Student: The target is ATP synthase subunit delta from Chlorobium phaeovibrioides.

Target sequence: MSSVIASRRYAYAFLSAAEAGGFLETVTGEMQMVGETLAASRDLQRALASPLINADRKTHLLEEIFAEAVGDKMMLFLRLIAHKKRAGILGGITQEFAALLDEKNGIVNAAVTSATELSDSQQKALSRSLEGYTGKKVRSAMKIDESLIGGLSVKIGDTIFDGSVRHQLQLLREKLVAVEA

Starting antibody Fv: VH: DVQLQESGPSLVKPSQTLSLTCSVTGDQKEYTRYSWIRKFPGNRLEYMGYVRLDGDTYYNPSLKSRISITRDTSKNQYYLDLNSVTTEDTATYYCANGGLAYWGQGTLVTVSA VL: DIVLTQSPATLSVTPGNSVSLSCRASQSVILLLHWYQQKSHESPRLLIKYIKQSVSGIPSRFSGSGSGTDFTLSINSVETEDFGMYFCQQSFLGLKTFGGGTKLEIK

Tutor: All structures and changes in binding here are computed predictions, not measurements.

Student: Numbering sequentially along the antibody's heavy chain (HC) and light chain (LC), the first trial makes LC I30F and LC L31V in CDR-L1. What happens?

Tutor: LC I30 rests against target D43, L44 and A47, and LC L31 against target S41. The pair is predicted to impair binding, so the starting design remains the current lead. No reliable bound structure emerges. The larger ring or shorter valine may fit poorly, but their effects can't be separated.

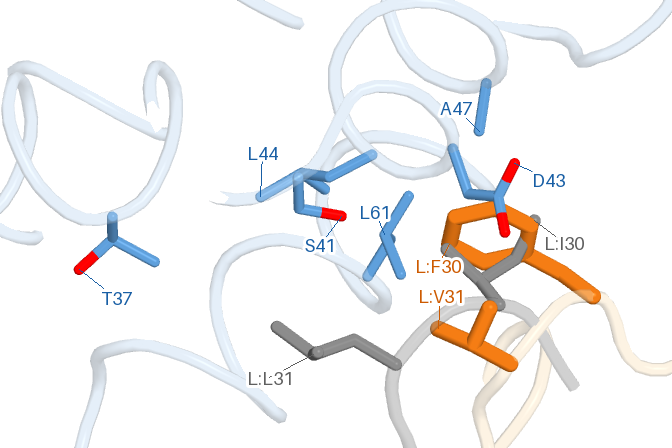
LC I30F and L31V near target S41, D43, L44 and A47, with old side chains gray, new ones orange and target residues blue. The close-ups each come from a single predicted structure, whose polar contacts are dashed; some don't hold up in repeat predictions, and the text doesn't count them.

Student: What about LC I30K alone, where isoleucine touches target D43, L44 and A47?

Tutor: It is predicted to bind worse and is dropped. Its placement is uncertain. Although lysine could pair with an aspartate, this partly nonpolar patch may prefer a compact hydrophobic side chain.

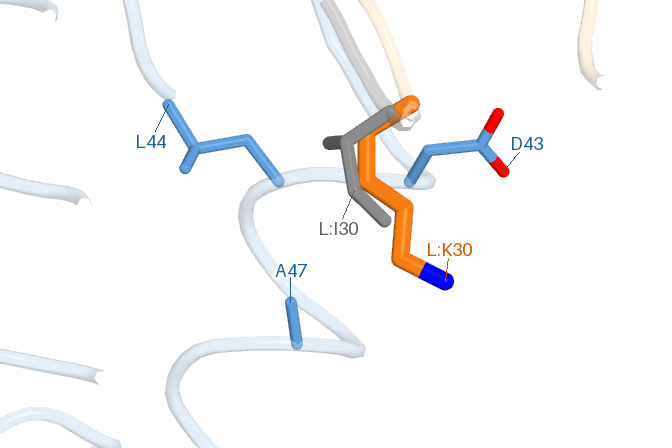
LC I30K, laid onto the earlier design's pose, beside target D43, L44 and A47.

Student: And LC L31M, replacing the leucine against target S41?

Tutor: That is predicted to improve binding and becomes the current lead. Methionine contacts L44 and I65 on the target's helices, so its flexible chain probably reaches nonpolar surface that leucine misses. Meanwhile, LC L93 gains contact with target I53, and LC L32 loses target E64.

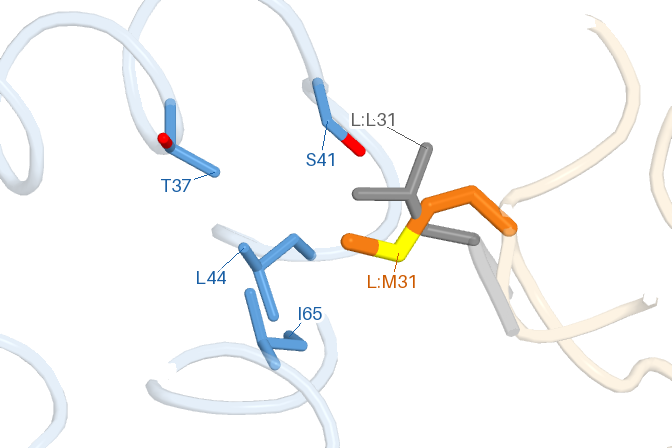
LC L31M with target T37, S41, L44 and I65.

Student: How do LC S91Y and LC L93I fare in CDR-L3?

Tutor: In the current lead, LC S91 hydrogen-bonds to target E64, and LC L93 touches target I53 and R57. The variant is predicted to bind far worse and is discarded. It has no dependable pose. Tyrosine may crowd a site suited to serine, though isoleucine could also contribute.

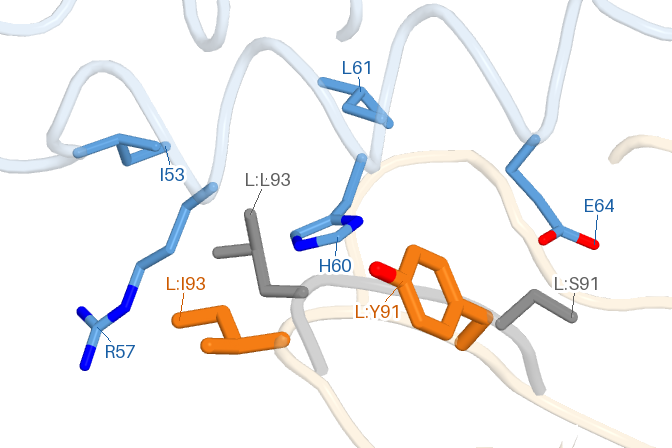
LC S91Y and L93I among target I53, R57, H60, L61 and E64.

Student: Suppose LC S91E is combined with HC K29N, in CDR-H1?

Tutor: HC K29 has no persistent target contact, while LC S91 has its bond to target E64. This is predicted to impair binding severely, and neither replacement stays. The binding geometry is unclear. Repulsion between the new glutamate and target E64 is plausible, but this trial doesn't isolate it.

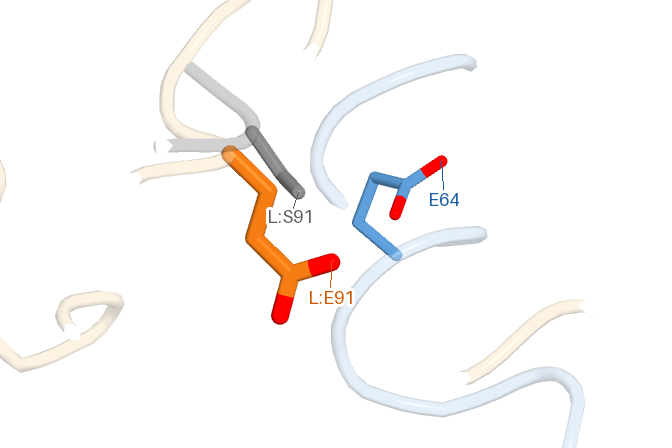
LC S91E beside target E64.

Student: What does LC M31Q do, where methionine meets target L44 and I65?

Tutor: The design is predicted to bind much worse, so methionine stays. The new contacts can't be assigned reliably. Glutamine has a similar length but a polar tip, which suggests that this patch needs hydrophobic character as well as reach.

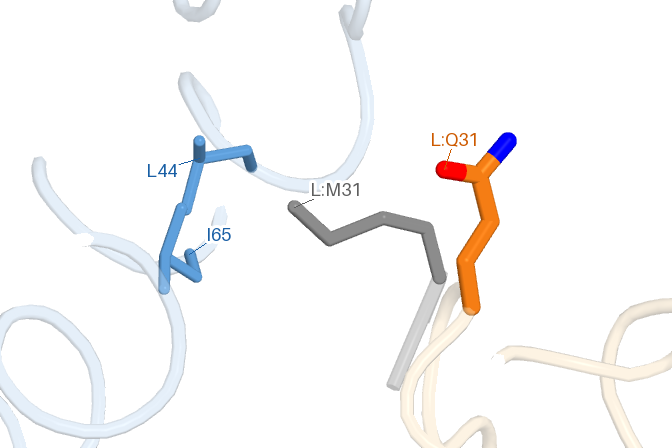
LC M31Q with target L44 and I65.

Student: LC F92Y adds a hydroxyl to the CDR-L3 ring lying against target L61. What follows?

Tutor: The replacement is predicted to improve binding and joins the current lead. Tyrosine touches target L61 just as phenylalanine does, so the contacts don't explain the gain.

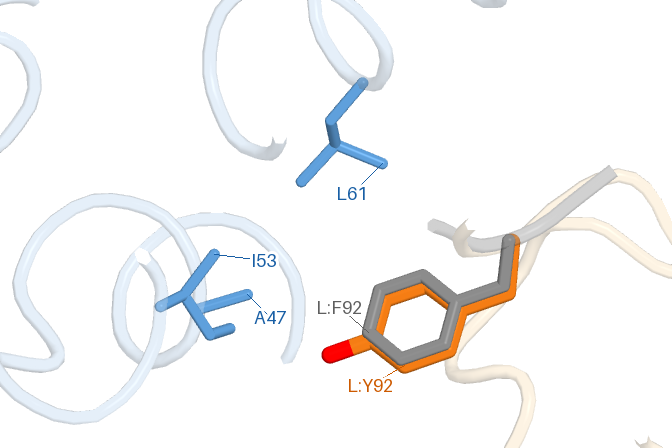
LC F92Y near target A47, I53 and L61.

Student: What about HC G99T in CDR-H3 with LC G94R in CDR-L3?

Tutor: The backbone of HC G99 hydrogen-bonds to target E68, and LC G94 has no regular partner. This design is predicted to bind better, and both replacements are kept.

Threonine only grazes target E64 and E68, while arginine lies against target H60. HC K29 gains hydrogen bonds to the backbone of target E68 and V70, and LC S91 gains a backbone hydrogen bond with target H60. LC I30 loses contact with target L61, and LC L93 with target I53. The added contacts may outweigh those losses, but neither replacement can take the credit alone.

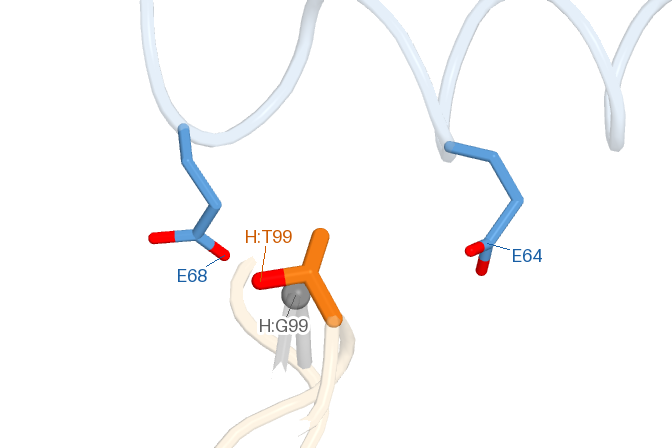
HC G99T beside target E64 and E68.

Student: How does HC N97Y, in CDR-H3, do with LC Y92N?

Tutor: HC N97 only brushes target E68. LC Y92 now hydrogen-bonds to target R57 and rests against R57 and L61. Predicted binding is about the same, so the current lead stands.

HC Y97 remains marginal, while LC N92 keeps the bond to target R57 and adds a backbone hydrogen bond with H60. HC R33 gains a hydrogen bond to target H60 and a salt bridge with E63, and HC T99 settles against target E64. These gains may offset the lost packing of LC Y92 with target L61 and LC L32 with target I65.

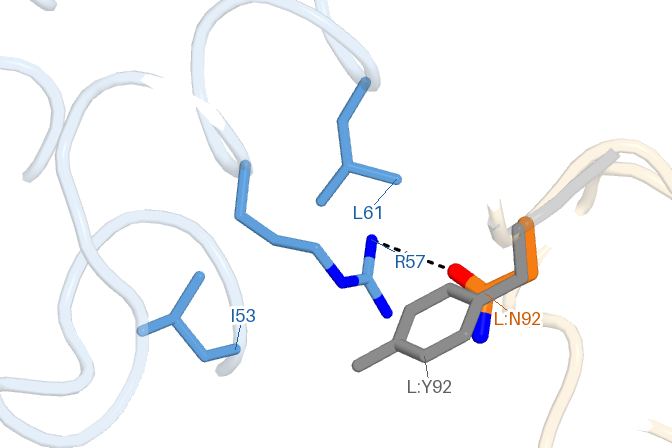
LC Y92N with target I53, R57 and L61.

Student: And HC T32P in CDR-H1 together with LC L93D?

Tutor: HC T32 makes no lasting contact. LC L93 touches target R57 and has a backbone hydrogen bond with H60. The combination is predicted to improve binding and becomes the current lead.

Proline sits against target A67 and E68, and aspartate forms a salt bridge with target R57. The backbones of HC G98 and T99 gain hydrogen bonds to target E68. LC L32 trades target I65 for E64, and HC K29 loses its bond to target V70. Charge pairing and a stiffer loop could both help, though their shares are unknown.

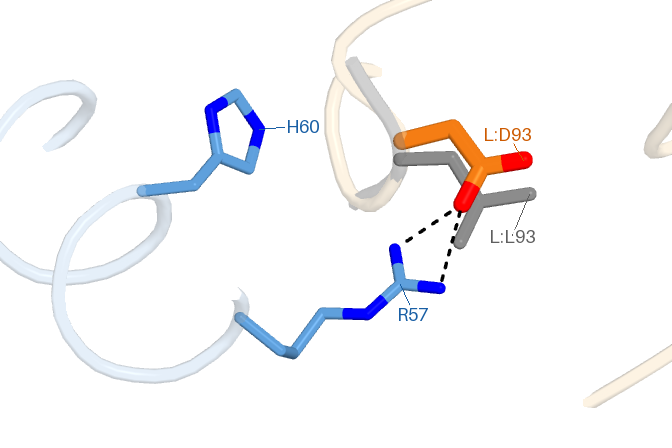
LC L93D beside target R57 and H60.

Student: What happens with LC Y92W?

Tutor: The tyrosine contacts target R57 and L61, with backbone hydrogen bonds to R57 and H60. Tryptophan is predicted to bind about equally well and isn't adopted. It keeps those contacts and reaches target I53. LC M31 picks up target D43 and L44, while LC S91 loses its packing against target E64. The larger ring apparently brings no net benefit.

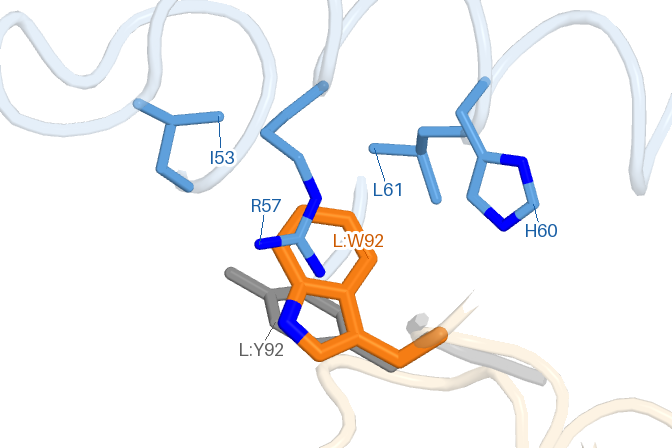
LC Y92W among target I53, R57, H60 and L61.

Student: How about HC R52K, in CDR-H2, with LC Y92F?

Tutor: HC R52 forms a salt bridge with target E63 but lies near the similarly charged target R79. LC Y92 engages target R57, H60 and L61. The prediction is essentially unchanged, and neither replacement is kept. Lysine retains both the bridge and the positive neighbor, while phenylalanine loses only the backbone bond to target R57. Both probably preserve the chemistry that matters.

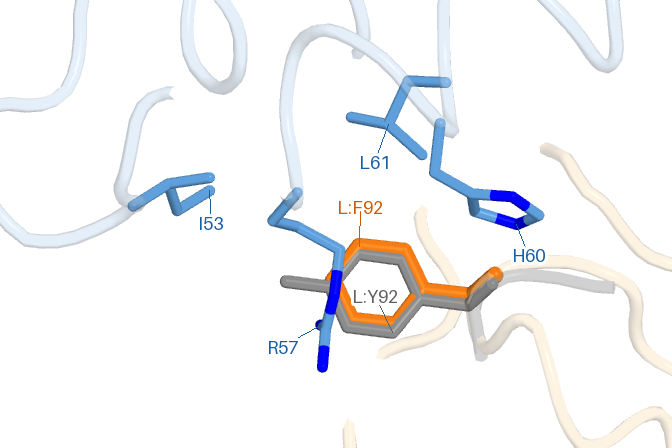
LC Y92F with target I53, R57, H60 and L61.

Student: What if LC Y92D is paired with LC R94M?

Tutor: The tyrosine has those same contacts, and LC R94 leans on target H60. Binding is predicted to stay about level, leaving the current lead in place. LC D92 forms a salt bridge with target R57 as LC D93 loses its own, so the charge pair seems merely to move. Methionine still touches target H60, suggesting that this contact needs no positive charge. Elsewhere, CDR-L1 gains contacts with target D43, I53 and R57, while LC Y50 and S91 lose interactions with target E64.

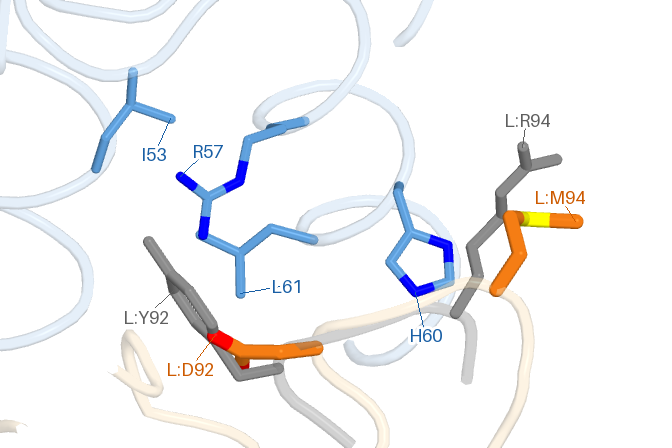
LC Y92D and R94M among target I53, R57, H60 and L61.

Student: And LC Y92F alone, at that site against target R57, H60 and L61?

Tutor: It is predicted to bind much the same, so tyrosine stays. Phenylalanine keeps the packing and the backbone bond to target H60, but not the one to R57, and LC L32 regains target I65. Tyrosine's earlier advantage may depend on its surroundings, which have since changed.

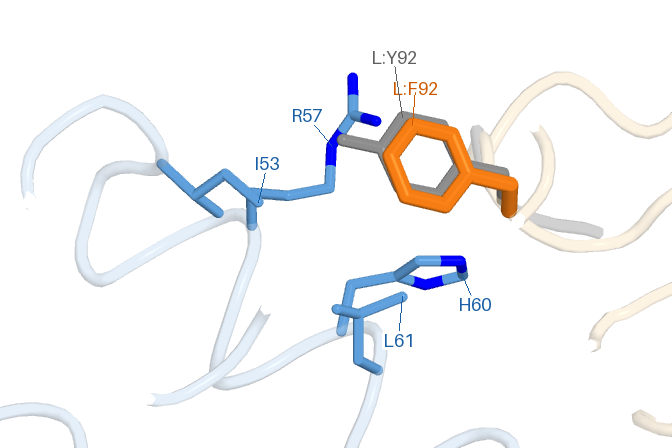
LC Y92F beside target I53, R57, H60 and L61.

Student: Which design comes out best overall?

Tutor: The one carrying HC T32P and G99T with LC L31M, F92Y, L93D and G94R. It is predicted to bind far better than the start, and its interface is modelled with confidence.

Final design: VH: DVQLQESGPSLVKPSQTLSLTCSVTGDQKEYPRYSWIRKFPGNRLEYMGYVRLDGDTYYNPSLKSRISITRDTSKNQYYLDLNSVTTEDTATYYCANGTLAYWGQGTLVTVSA VL: DIVLTQSPATLSVTPGNSVSLSCRASQSVIMLLHWYQQKSHESPRLLIKYIKQSVSGIPSRFSGSGSGTDFTLSINSVETEDFGMYFCQQSYDRLKTFGGGTKLEIK

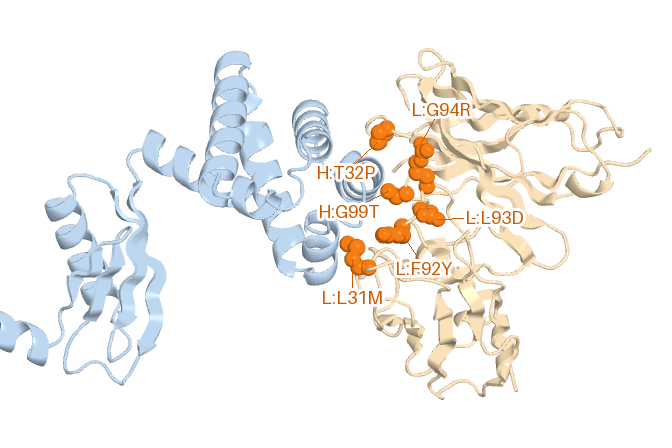
The whole final complex, with the target pale blue, the binder pale orange and side chains that differ from the start as orange spheres.

Student: What does this target want from a binder?

Tutor: The predictions favor positive side chains facing its acidic helical surface: HC R33 and LC K96 at target E64, and arginine or lysine at HC 52 for target E63. Target E68 takes hydrogen bonds from HC K29, N97, G98 and T99, with HC Y31 and P32 packed alongside. Target R57 suits an acidic partner such as LC D93, and target H60 accepts arginine or methionine at LC 94.

They also favor nonpolar cover for target L61 and I65, supplied by LC M31, L32, Y50 and Y92. Methionine is the best residue tried at LC 31, whereas LC 92 tolerates several side chains in the later designs. The predictions argue against glutamine at LC 31 and lysine at LC 30. They also suggest avoiding bulk or negative charge at LC 91, although that evidence comes only from paired replacements.